# Minibinder design against an Actinomycetes helix-turn-helix transcriptional regulator

Target: MVQYSTTVDRAFAALADPTRRAVLERLGSGSATISELAEPFGMSLTGMKKHIRLLEEARLVTTEKVGRVRRCMLAPYAFKGISTWLQRLDRFAHVVEQTKGDR

Starting binder: MKSKKEKIYEEFVEFVKNGGVRRILEEFENAKTLSEKLDVLKEASKFMANFFKKIKEAGDEELLKKLLQ

Predicted structure:
Amino acid sequence: MVQYSTTVDRAFAALADPTRRAVLERLGSGSATISELAEPFGMSLTGMKKHIRLLEEARLVTTEKVGRVRRCMLAPYAFKGISTWLQRLDRFAHVVEQTKGDR
Amino acid sequence: MKSKKEKIYEEFVEFVKNGGVRRILEEFENAKTLSEKLDVLKEASKFMANFFKKIKEAGDEELLKKLLQ
């Protein structure tokens, strides 16, 4: 279970989908239940649960149980991993060049 | 002839050398709202998701570890 499978690559995969970007934008205005998120999209609860699971795996969303319902919210520092990773790549251009060859 | 792994590396190296990463980083850091940050990442995420998918399909675990560390 390597760290790279739960980090920025999952974040980019999650962000490539327009529905998940719209969900994140809505959560920027405050927490919501899965039902509240699904309704504007005309989406089933099962479909929205899948999106939320992918967003949680990407560490862009967290959920917590509040009473009888589970509320979704933007993860603390949701975009920090992407920002940090881009800064590293900007500094390490020749690191990518050094991985050429049999690797 | 270039292997699949080599072609993937060259595509990414060209993206980095042409300032693609720096442009995304600058736009992202200058974005003031969540909507602006998401707009900046819209096209970058499509590119990067496809890039990581290609690496994973090629089975290049060493590159994945190096890029994601």

All structures and binding outcomes described here were predicted computationally rather than measured.

## Binder helices 3 and 4

Our calculations indicated that E6H+L34P+L63K+K65R disfavored complex formation. Binder L34 had rested against target E25 and F79, whereas proline kept F79 but traded E25 for G28. The other three positions made at most glancing contacts. Proline may have disturbed the start of helix 3, although this variant did not isolate it.

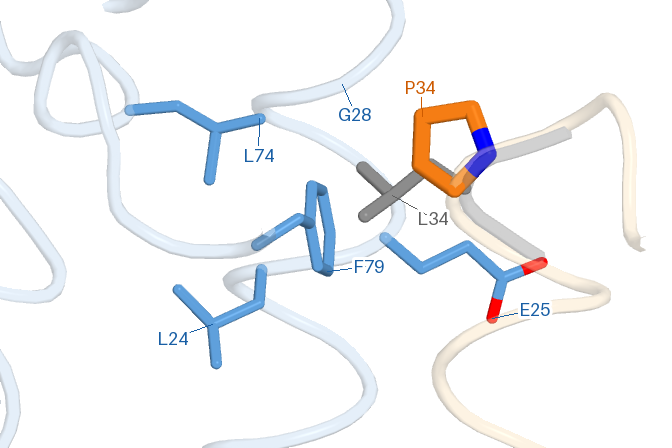
L34P near target E25, G28 and F79, with the old side chain gray, the new one orange and target residues blue. Dashes in these pictures mark polar contacts in a single prediction; some don't hold up in repeat predictions, and the text doesn't count them.

The predicted effect of V13F+S45A was that binding got neither stronger nor weaker. Binder position 13 still met target V96. Alanine at 45 gave up serine's hydrogen bond to the backbone of target L15 but stayed against target F12 and L15, suggesting that the bond was dispensable. The starting design remained the baseline.

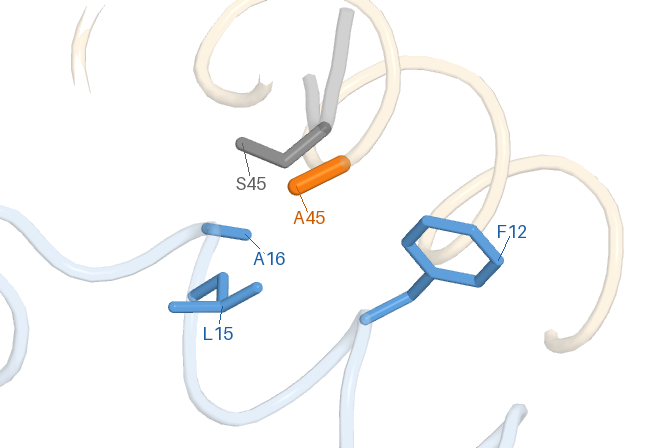
S45A beside target F12, L15 and A16.

For E62D+L68F, the modelled effect on binding was strongly unfavorable. Binder position 62 had no lasting target contact with either acid. Leucine at 68 had touched target Y4 and D9, while phenylalanine lay against V8, D9 and W85. The rigid ring may have fitted poorly there, or the shorter aspartate may have weakened helix 4.

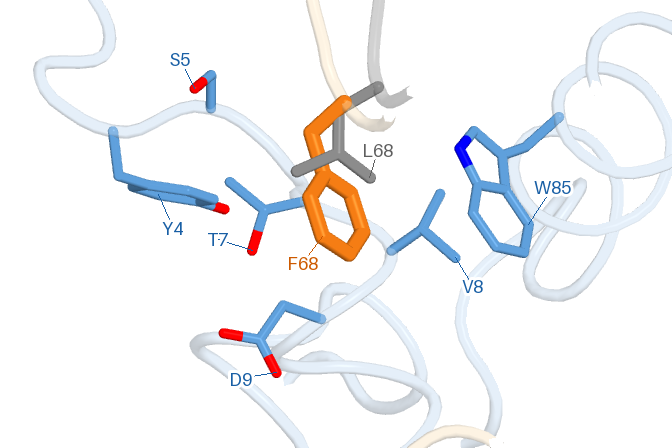
L68F among target Y4, V8, D9 and W85.

Calculations showed M48I+L64F strongly disfavoring the complex. Both binder positions kept their partners: target F12 and W85 for 48, and target Y4 for 64. Nearby, however, binder S45 lost contact with target L15. Branched isoleucine may have sat less comfortably against the two aromatic rings than flexible methionine, though L64F could also have been responsible.

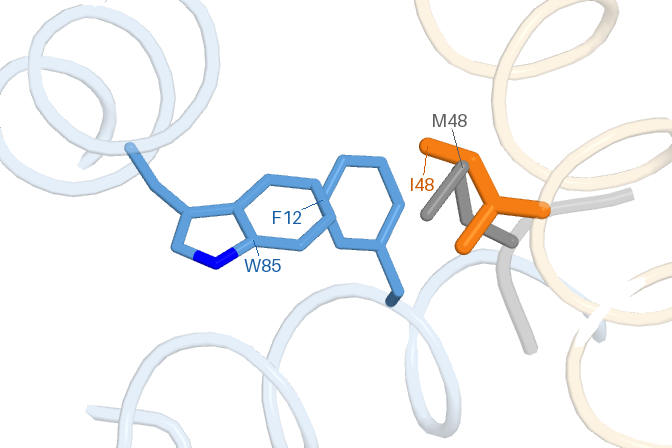
M48I with target F12 and W85.

## Target residues 85 to 96

Y9R+V13F was expected to make binding stronger, and it became the baseline. The contacts did not explain the gain: binder position 9 had no persistent partner before or after, and position 13 lost its hold on target V96. Since V13F had been neutral alongside S45A, the arginine was the likelier contributor.

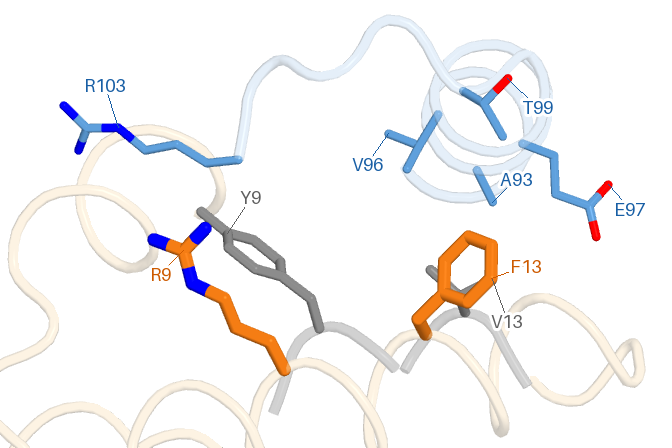
Y9R and V13F, shown with target A93, V96, E97, T99 and R103.

The prediction for V16I+L67V was strongly unfavorable. Isoleucine at binder position 16 added target L89 to the existing A93 contact. Valine at 67 still lay against target W85 and kept the backbone hydrogen bonds to W85 and R88. These largely preserved contacts offered no clear reason for the drop.

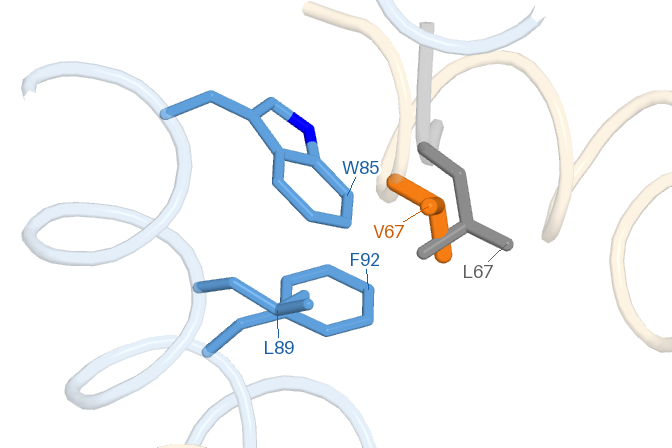
L67V near target W85, L89 and F92.

## The patch around target F12

Our calculations indicated that K42G+S45A+A49L+L67I favored complex formation, and all four substitutions were carried forward. Glycine removed a binder lysine close to target R21, plausibly relieving repulsion between positive charges, and binder L38 now reached that arginine. Binder A45 lay against target F12, L15 and A16, while L49 offered target F12 more nonpolar surface than alanine had. Binder I67 stayed on target W85 but lost the backbone bond to R88. No single substitution could be credited.

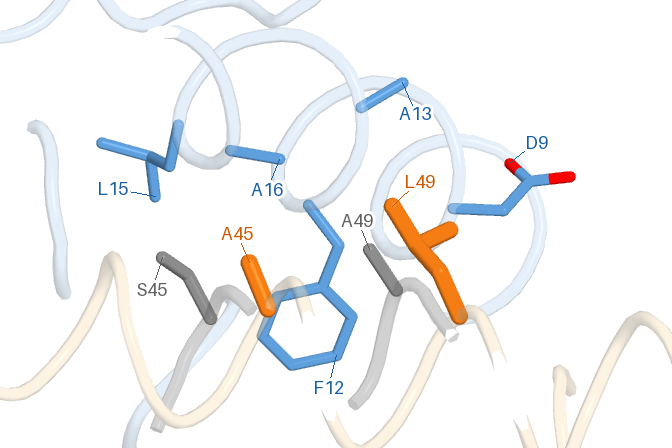
S45A and A49L facing target D9, F12, A13, L15 and A16.

The modelled effect of F12V+L49G was weaker binding. Shrinking the binder's F12 cost its contact with target L89, leaving only a brush with V96. Glycine at 49 no longer engaged the target's F12. Both substitutions removed hydrophobic packing, and glycine may also have loosened helix 3.

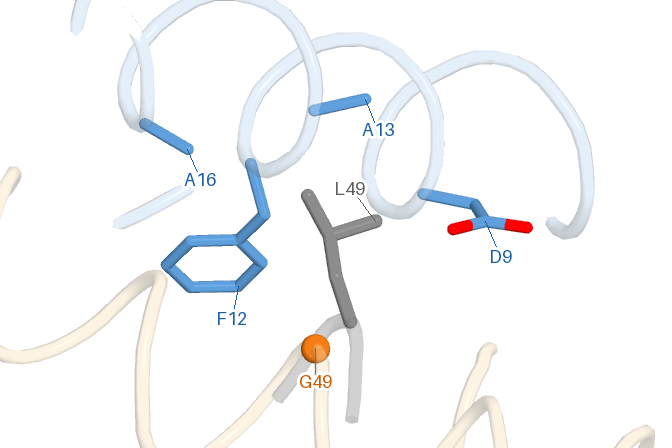
L49G opposite target D9, F12, A13 and A16.

## Binder helix 2 and the start of helix 3

For K17Y+L25Q, the computed effect on binding was unfavorable. Binder position 17 stayed clear of the target. Glutamine at 25 still met target L86 and Q87, but a polar amide was probably a poorer partner for L86 than leucine had been.

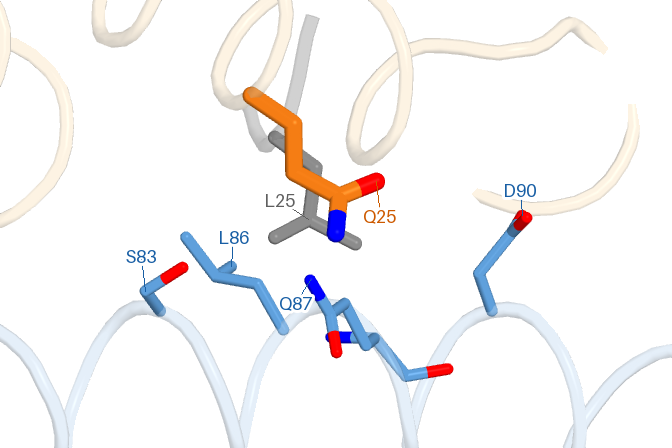
L25Q beside target S83, L86, Q87 and D90.

Calculations indicated that L34V+A45I strongly disfavored the complex. Like proline, valine at binder position 34 kept target F79 but exchanged E25 for G28. Isoleucine at 45 lost target A16, and binder L41 came away from target L15. Since serine and alanine had both been tolerated at 45, the bulkier residue may have pushed helix 3 outward.

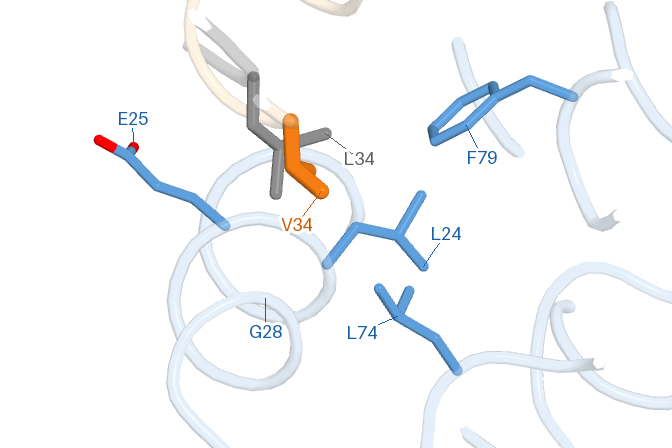
L34V near target L24, E25, G28 and F79.

L25K+I67D was predicted to make binding much weaker. Binder K25 left target L86 and Q87 to form a salt bridge with D90, while binder R22 lost its own bridge to that aspartate. Binder D67 touched target F92 but gave up both packing and backbone bonding with W85. The variant apparently sacrificed two hydrophobic contacts merely to exchange one ion pair for another.

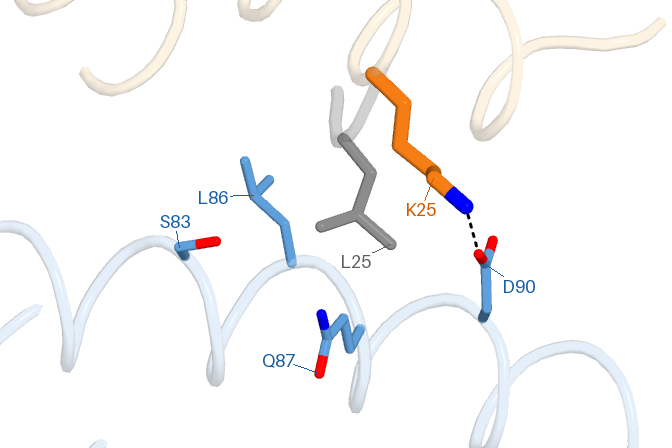
L25K with target S83, L86, Q87 and D90.

The predicted effect of F28W+L34K was unfavorable. Both original binder residues had leaned on target F79. Tryptophan only grazed it, and lysine left it for a hydrogen bond to the backbone of target G28. Binder S35 also lost its bond to target E25. A new salt bridge from binder D39 to target R21 apparently did not compensate.

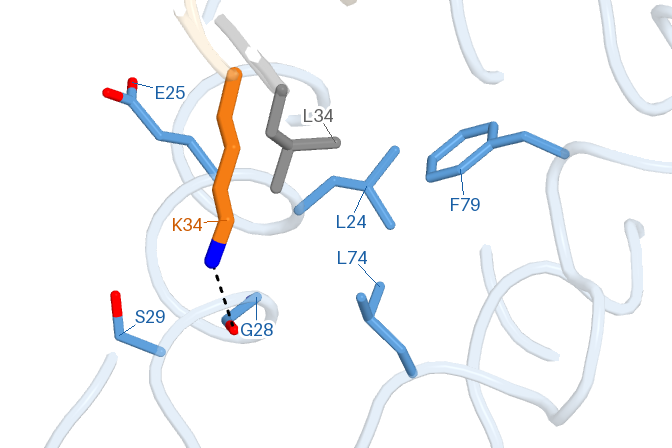
L34K near target E25, G28, S29 and F79.

## The binder's C-terminal helix

Our calculations found F28Q+L68I neutral toward complex formation, so the baseline stood. Binder Q28 exchanged packing on target F79 for a hydrogen bond to S83, while binder K37 moved onto F79, perhaps covering the loss. In this baseline, binder L68 had packed against and hydrogen-bonded to target S5, whereas isoleucine made only faint contacts.

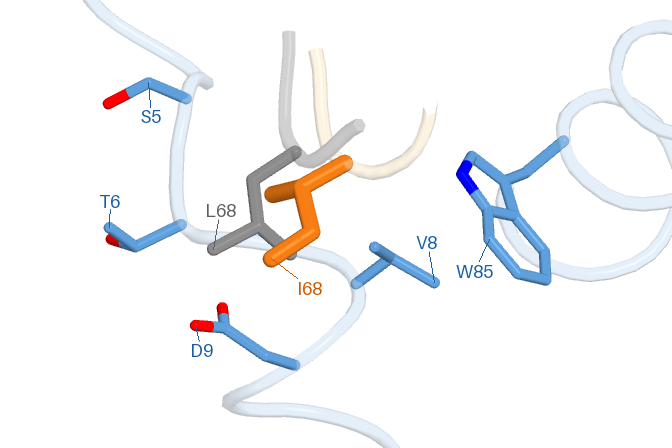
L68I among target S5, T6, V8, D9 and W85.

With V16L+L68H, binding was expected to be neither stronger nor weaker, and neither substitution was kept. Binder L16 reached target L89 as well as A93, and binder H68 left target S5 to hydrogen-bond with D9. Position 68 thus appeared to tolerate several arrangements, despite the earlier result with phenylalanine.

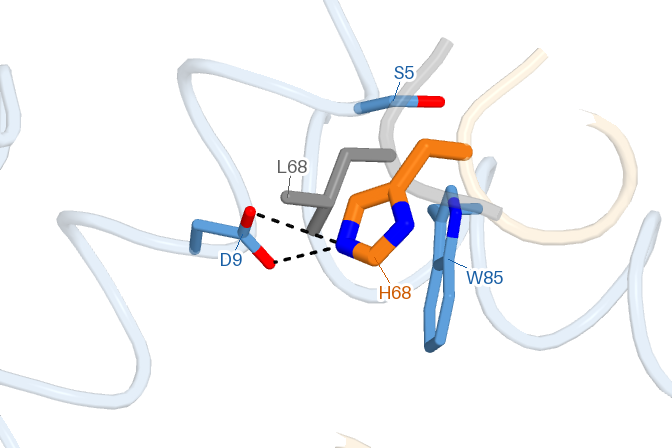
L68H near target S5, D9 and W85.

The modelled effect of F47E+I67L was favorable, making it the new baseline. Binder position 47 had no stable target contact with either residue. The restored L67 kept the backbone bond to target W85 but not isoleucine's packing, while binder F13 gained target A93. These contacts did little to explain the gain, which may have reflected leucine's greater helix preference or a better-suited polar residue at 47.

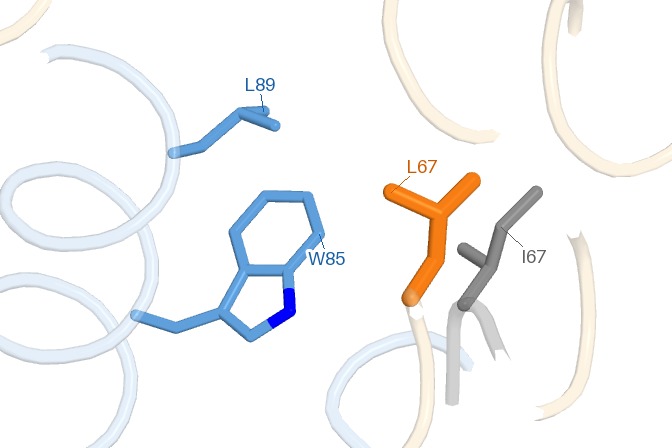
I67L beside target W85 and L89.

## Target residues 8 to 13

Calculations indicated that R9L+L49D strongly disfavored complex formation. Binder R9 had only skimmed target K100, and leucine there made no lasting contact. Aspartate at 49 kept target A13 but lost target F12. As with glycine, losing leucine against that ring probably hurt, though the removal of R9 may have contributed.

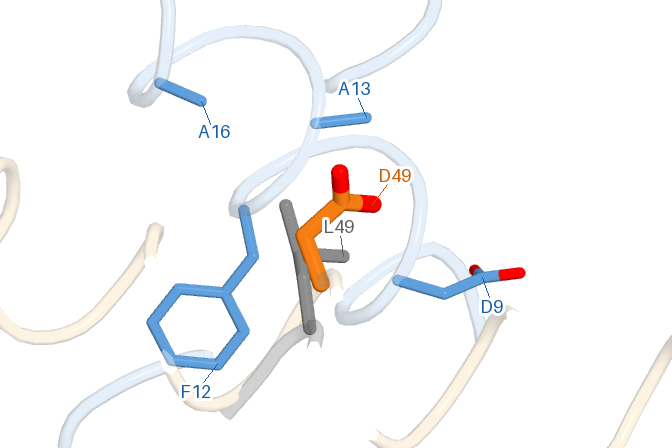
L49D facing target D9, F12, A13 and A16.

The computed effect of R22K+F52W was weaker binding. Binder K22 scarcely reached target D90, losing arginine's salt bridge. Binder W52 retained target D9, F12 and W85 and added V8. The lost bridge was the more visible explanation, but crowding by tryptophan could not be excluded.

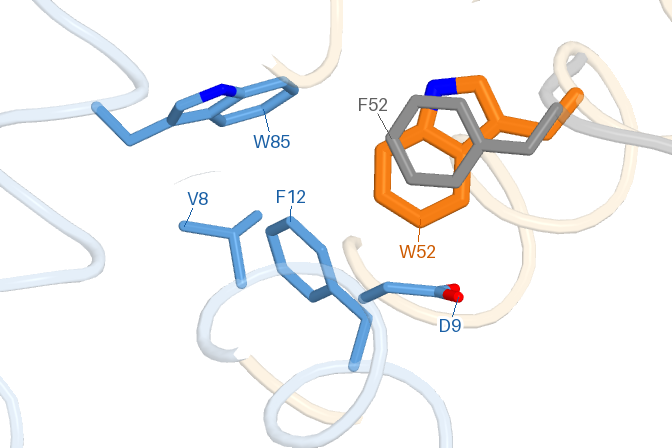
F52W among target V8, D9, F12 and W85.

## What the target wants from a binder

The best design carried Y9R+V13F+K42G+S45A+F47E+A49L, with position 67 back at leucine. It was predicted to bind far better than the start, through a confidently modelled interface.

Final binder: MKSKKEKIREEFFEFVKNGGVRRILEEFENAKTLSEKLDVLGEAAKEMLNFFKKIKEAGDEELLKKLLQ

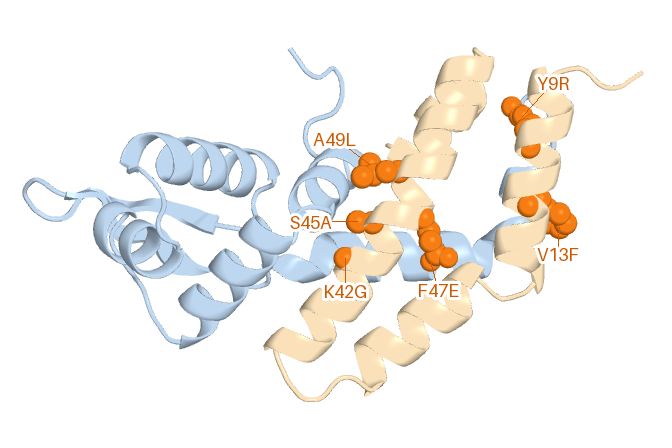
The final complex, with the target pale blue, the binder pale orange and side chains that differ from the start as orange spheres.

The predictions favored a mostly hydrophobic binder face. Around target F12 and W85, that meant a small residue at binder position 45, methionine at 48, leucine at 49 and phenylalanine at 52. Binder L34, L38 and L41 covered target F79, while binder F12, F13, V16, V21 and L25 lined the target stretch from L86 to A93. The main polar links ran from binder R22 to target D90, binder S35 to target E25, and the backbone of binder L67 to target W85. Arginine at binder position 9 and glutamate at 47 accompanied gains without clear contacts to explain them.

The predictions argued against polar residues at binder position 25, glycine or aspartate at 49, bulk at 45, valine or aspartate at 67, replacing L34 or R22, and perhaps a positive charge at 42, beside target R21. Because every variant combined substitutions, these preferences remained inferences.